# Nanobody variants against a Paenibacillus helix-turn-helix protein

The target is a Paenibacillus helix-turn-helix protein, or possibly one domain of it: MTKDKNSTTTIDQDHPALLSAPIVLGRYLRKIREDKGYSYRQASDVTDISHSYIKNVENGIDPRSQKEIIIQTDKLQKFARGYEIPYETLLEKAGIVKKAQPEISDEERNVIFISRLEQLIEENSISILKLAKKTEISMEQITEILEGTAKASIEDIYSLAAALKVTPDYLAGYAADKKGFHPDTPELNELLSFINGAGVQLYGKPLSKEDKGKIIAAVKVIFSDASQRQMEEK

The starting nanobody, numbered sequentially like the target: QVQLVESGGGLVQPGGSLRLSCVDSRSIFSGHVNNWYRQAPGKERELVAALRTRGRANYADSVKGRFTISRDNAKNTVYLQMRDLKPEDTAVYYCNLLPIDGIVFPPWGQGTQVTVSS

Every structure here, and every gain, loss or tie, is a computational estimate rather than a measurement.

## 1. R56G and P99N

Together, R56G and P99N are predicted to make the nanobody bind better, and the variant becomes the current lead. Arg56 in CDR2 only grazed the target's Glu118, Leu146 and Glu147, as Pro99 in CDR3 did Ile112. Neither replacement holds a lasting contact, and the binder resettles, losing its Asp101 hydrogen bond to the target's Tyr170. The contacts don't explain the gain.

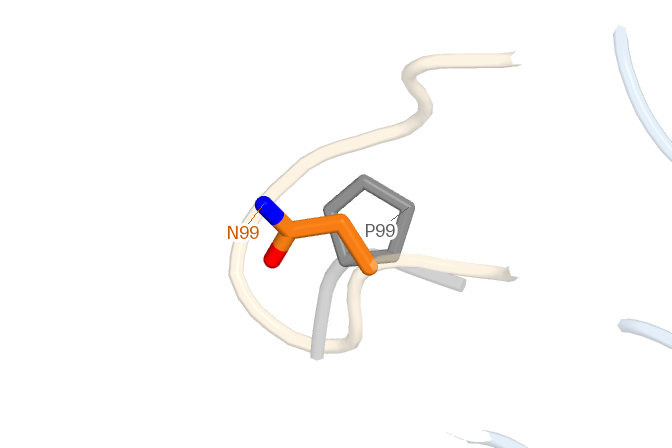
P99N, with no target residue near enough to draw; close-ups show old side chains in gray, new ones in orange and target residues in blue. These views use one predicted model apiece and draw its polar contacts as dashes; the text counts only contacts that most of the models share.

## 2. R54S and F105L

The modeled complex suggests that R54S with F105L tightens binding, so both swaps are kept. In CDR2, Ser54 gives up the arginine's salt bridge to the target's Glu122 but hydrogen-bonds to Glu118. In CDR3, leucine rests against the target's Ile104, as phenylalanine did. The binder's Gln1 and Glu6 also gain contacts along the target's N-terminal strand, which may contribute.

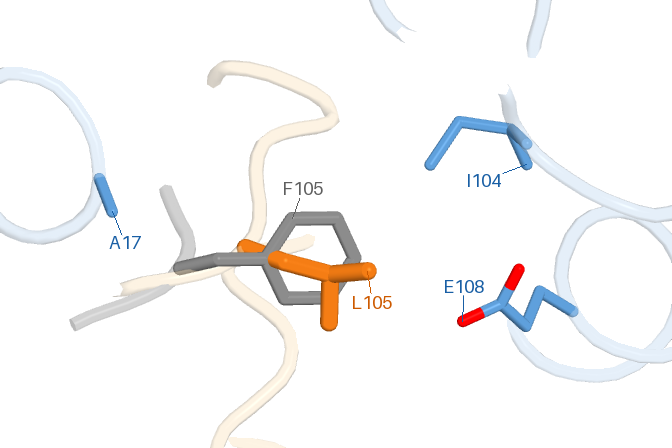
F105L near the target's Ala17, Ile104 and Glu108, with the old binder laid onto the new pose.

## 3. S54R and P106V

S54R and P106V cost predicted affinity, and the current lead stands. Arg54 recovers the Glu122 salt bridge, but Val106 in CDR3 loses the proline's contact with the target's Ile11 and Ala17. The binder moves, and its first three residues lose contacts with the target's strand. That loss may outweigh the added charge pairing.

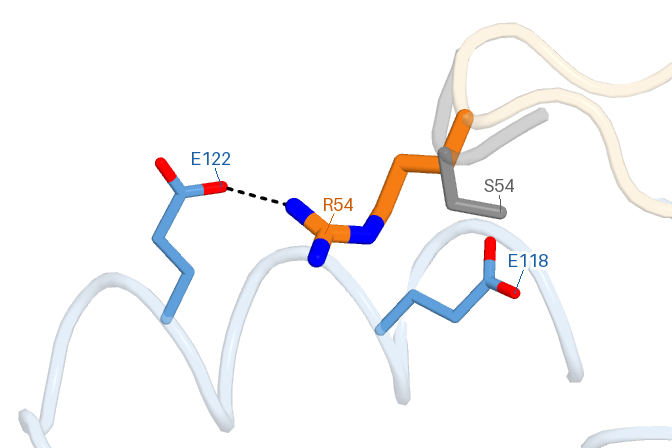
S54R beside the target's Glu118 and Glu122.

## 4. D101S and P107S

D101S with P107S weakens predicted binding, so neither is kept. In CDR3, Asp101 had a backbone hydrogen bond to the target's Arg116, which serine only brushes. Pro107 lay against the target's Ile11 and His15, and serine leaves both. Neighboring Asn99 and Ile100 also lose contacts, suggesting a less well seated loop.

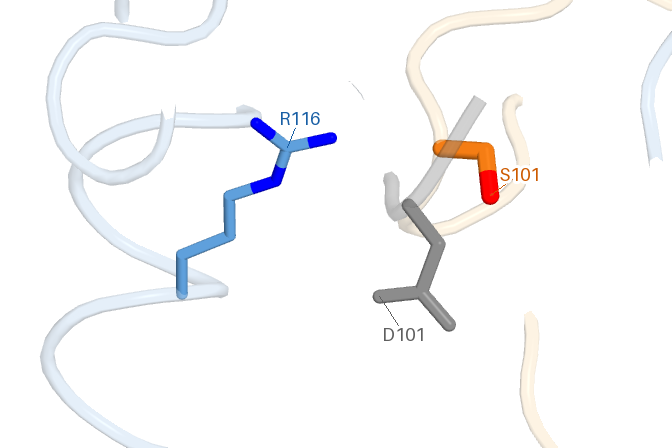
D101S beside the target's Arg116.

## 5. H32L and N99M

H32L and N99M are expected to make the nanobody bind far worse, and both are dropped. In the current lead, His32 in CDR1 touches the target's Leu18, while Asn99 hydrogen-bonds to the backbone of Ala17. Methionine's side chain cannot make that bond, a plausible cause. The variant cannot be placed reliably on the target, however, so neither swap can be singled out.

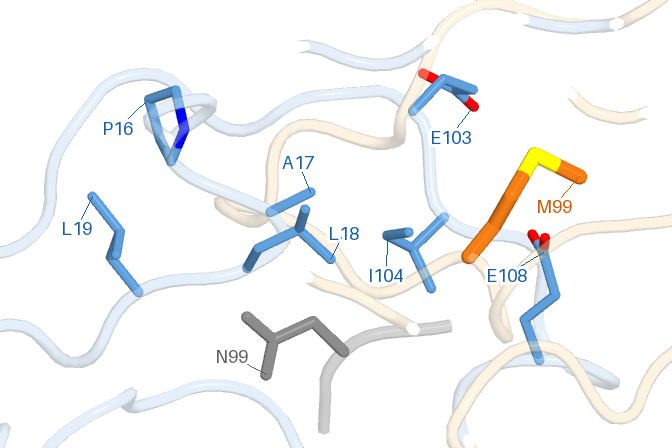
N99M near the target's Pro16, Ala17, Leu18 and Leu19, with the variant laid onto the earlier design's pose.

## 6. I103M and P106S

Modeling points to tighter binding with I103M and P106S, making this the current lead. At CDR3 position 103, methionine keeps the isoleucine's contacts with the target's Arg116 and Gly173 to Ala175, loses Ile104, and adds Ile112 and Ala176. A flexible, unbranched chain plausibly fits better between that helix and loop. Ser106 only skims Ile11 and Ala17, so the proline's contacts appear dispensable here.

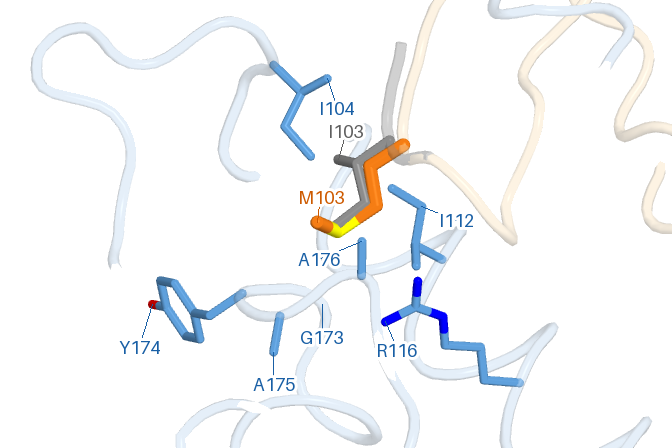
I103M among the target's Ile104, Ile112, Arg116 and Gly173 to Ala176.

## 7. V33M and P107L

With V33M and P107L, much predicted affinity is lost, and the current lead is unchanged. Met33 in CDR1 keeps the valine's contact with the target's Val111 and reaches Ser115, but Leu107 leaves Ile11 and His15. The binder sits in a different orientation. Extra bulk against the helix or loss of the proline's rigidity could be responsible.

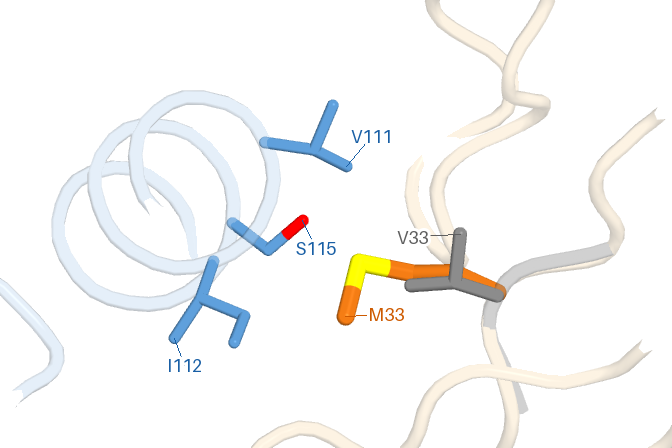
V33M near the target's Val111, Ile112 and Ser115, with the old binder laid onto the new pose.

## 8. R52N and L97Q

R52N with L97Q sharply weakens computed binding and is set aside. Arg52 in CDR2 lies along the target's Ile114 and Ser115, forms a salt bridge with Glu118 and hydrogen-bonds to the Leu146 backbone. Short, neutral asparagine manages only a hydrogen bond to Glu118, and the binder slips. Leu97 in CDR3 scarcely met the target, so the arginine is the likelier loss, though glutamine could disturb the nanobody itself.

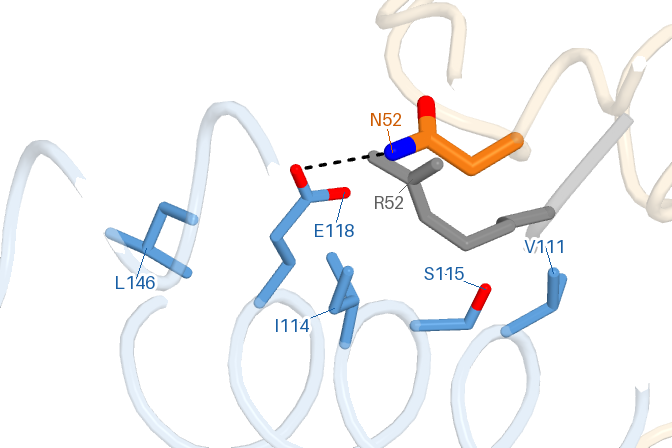
R52N near the target's Ile114, Ser115, Glu118 and Leu146.

## 9. H32K and I100V

H32K and I100V leave the nanobody predicted to bind about as well, and the current lead stays. His32 now hydrogen-bonds to the target's Ala17 backbone, and lysine exchanges that for contact with Leu18. The smaller Val100 loses the target's Ile112 but leans on Ser115 and Arg116 and retains the backbone bond to Arg116. These look like even trades.

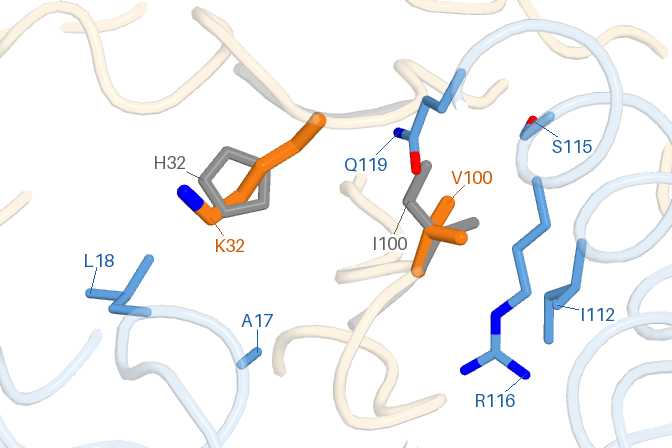
I100V and H32K near the target's Ala17, Leu18, Ile112, Ser115 and Arg116.

## 10. H32K and G102S

The model suggests essentially no change in binding from H32K with G102S, and neither is adopted. Lys32 makes the same exchange as before. In CDR3, where glycine held no contact, Ser102 hydrogen-bonds to the target's Pro16 backbone. A new bond can bring little when its partners must give up water to form it.

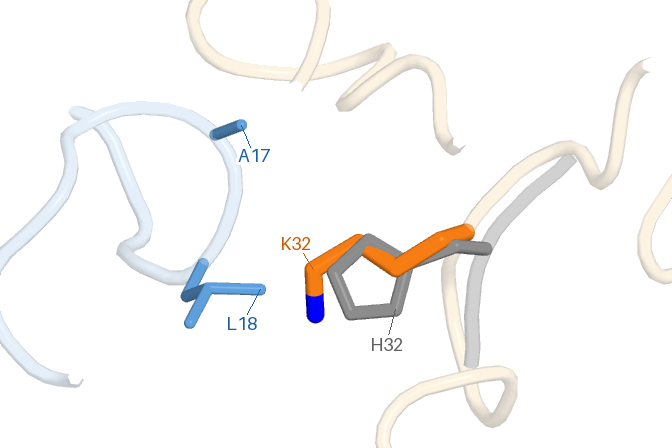
H32K beside the target's Ala17 and Leu18.

## 11. I100V and M103G

I100V and M103G cause a large drop in predicted affinity, so the current lead holds. Val100 behaves as in variant 9, where it was tolerated, which points to M103G. Glycine vacates the methionine's space against the target's Arg116 and the Gly173 to Ala176 loop, and the binder shifts. Filling that space seems central to this interface.

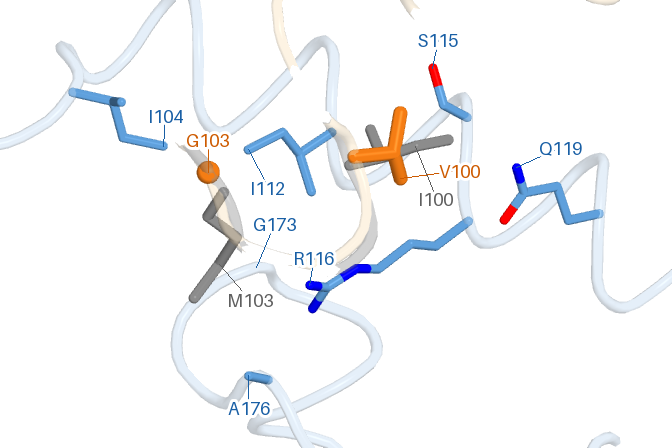
M103G and I100V near the target's Ile112, Ser115, Arg116, Gly173 and Ala176.

## 12. S106G and P107M

S106G with P107M weakens modeled binding and is not kept. Gly106 gives up the serine's faint contacts, while Met107 abandons the target's Ile11 and His15 and just reaches Lys98 in a different binding orientation. Serine, leucine and methionine have each lost the Pro107 contacts, always alongside another swap, suggesting that the ring helps position CDR3.

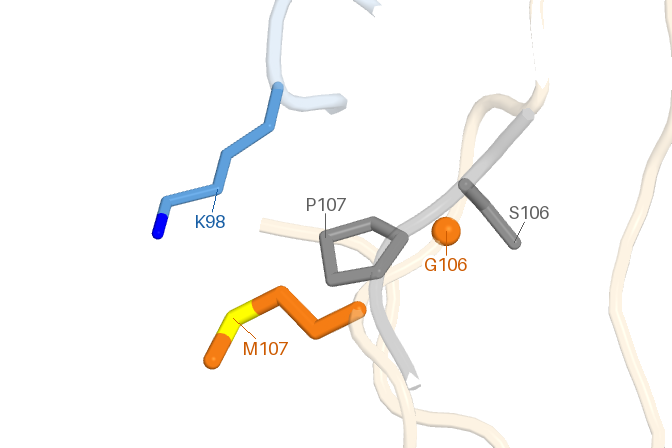
P107M and S106G with the target's Lys98, the old binder laid onto the new pose.

## 13. T53F and L105Y

T53F and L105Y are predicted to make the nanobody bind worse, and both are discarded. Thr53 in CDR2 grazed the target's Gln119, and phenylalanine finds no partner. Leu105 is by now only lightly engaged, whereas tyrosine lies against the target's Pro102 and Ile104 and hydrogen-bonds to Glu108. The binder shifts, and these richer contacts don't explain the decline.

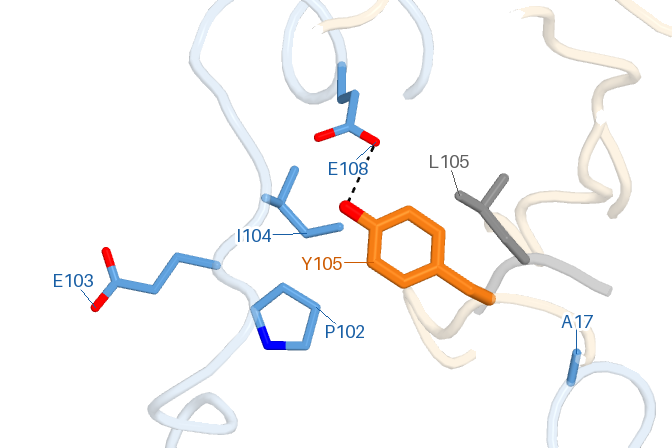
L105Y near the target's Pro102, Ile104 and Glu108.

## 14. R26T and D101M

In the model, R26T with D101M loosens binding, leaving the current lead in place. Arg26 in CDR1 merely brushed the target's Gln13. Asp101 now touches the target's Ser20 and hydrogen-bonds to the Ala21 backbone, despite the like charge of Glu68 nearby. Methionine keeps only the backbone bond to Arg116, so the lost polar contact probably outweighs any relief from repulsion.

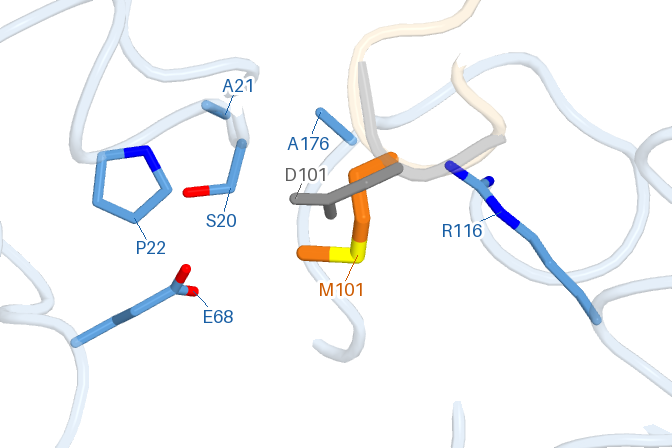
D101M near the target's Ser20, Ala21, Glu68 and Arg116.

## 15. D101R and S106I

Predicted affinity falls with D101R and S106I, and neither is carried forward. Arg101 leaves the target's Ser20 and Ala21 for Ala176 and a salt bridge with Asp177, while Ile106 finds no lasting contact. The binder moves, Ile100 and Met103 both lose the target's Ile112, and Met103 also loses Arg116. The salt bridge may come at the expense of that packing.

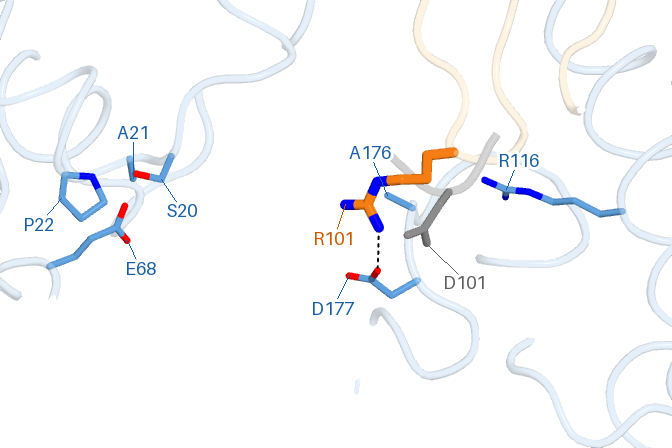
D101R near the target's Ser20, Ala21, Arg116, Ala176 and Asp177.

## What this target wants

The best design is variant 6, carrying R54S, R56G, P99N, I103M, F105L and P106S. It is predicted to bind far better than the start, with moderate confidence in the interface.

Its sequence: QVQLVESGGGLVQPGGSLRLSCVDSRSIFSGHVNNWYRQAPGKERELVAALRTSGGANYADSVKGRFTISRDNAKNTVYLQMRDLKPEDTAVYYCNLLNIDGMVLSPWGQGTQVTVSS

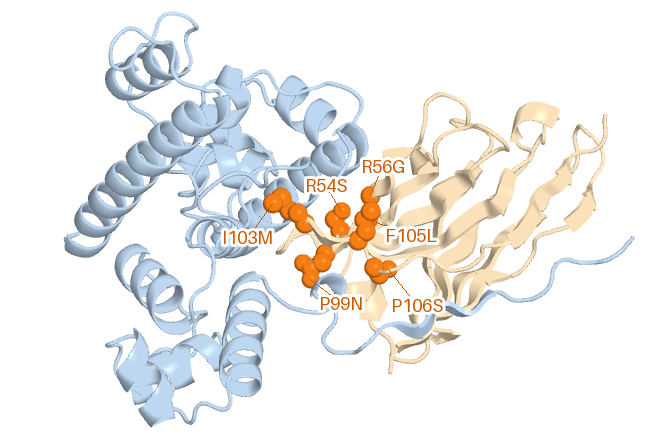
The final complex, with the target in pale blue, the binder in pale orange and the changed side chains as orange spheres.

The predictions favor a nonpolar grip on the target's helix around Val111 and Ile112, supplied by the binder's Val33, Ala50, Leu98 and Ile100, with a long, flexible Met103 reaching the Gly173 to Ala176 loop. The helix's acidic residues take polar partners: the binder's Tyr37 for Glu108, and Arg52 and Ser54 for Glu118.

Along the target's N-terminal segment, the models favor short polar side chains at binder positions 99 and 101 to bond with exposed backbone, and proline at 107 against Ile11 and His15. The nanobody's first framework residues pair with the target's strand from Ser7 to Ile11. Lysine at 32, valine at 100 and serine at 102 appear tolerated.

Although every swap was tried in a pair, the predictions argue against emptying position 103, shortening Arg52, or replacing Asn99, Asp101 or Pro107. They also discourage added salt bridges or bulk that move the binder off its existing contacts.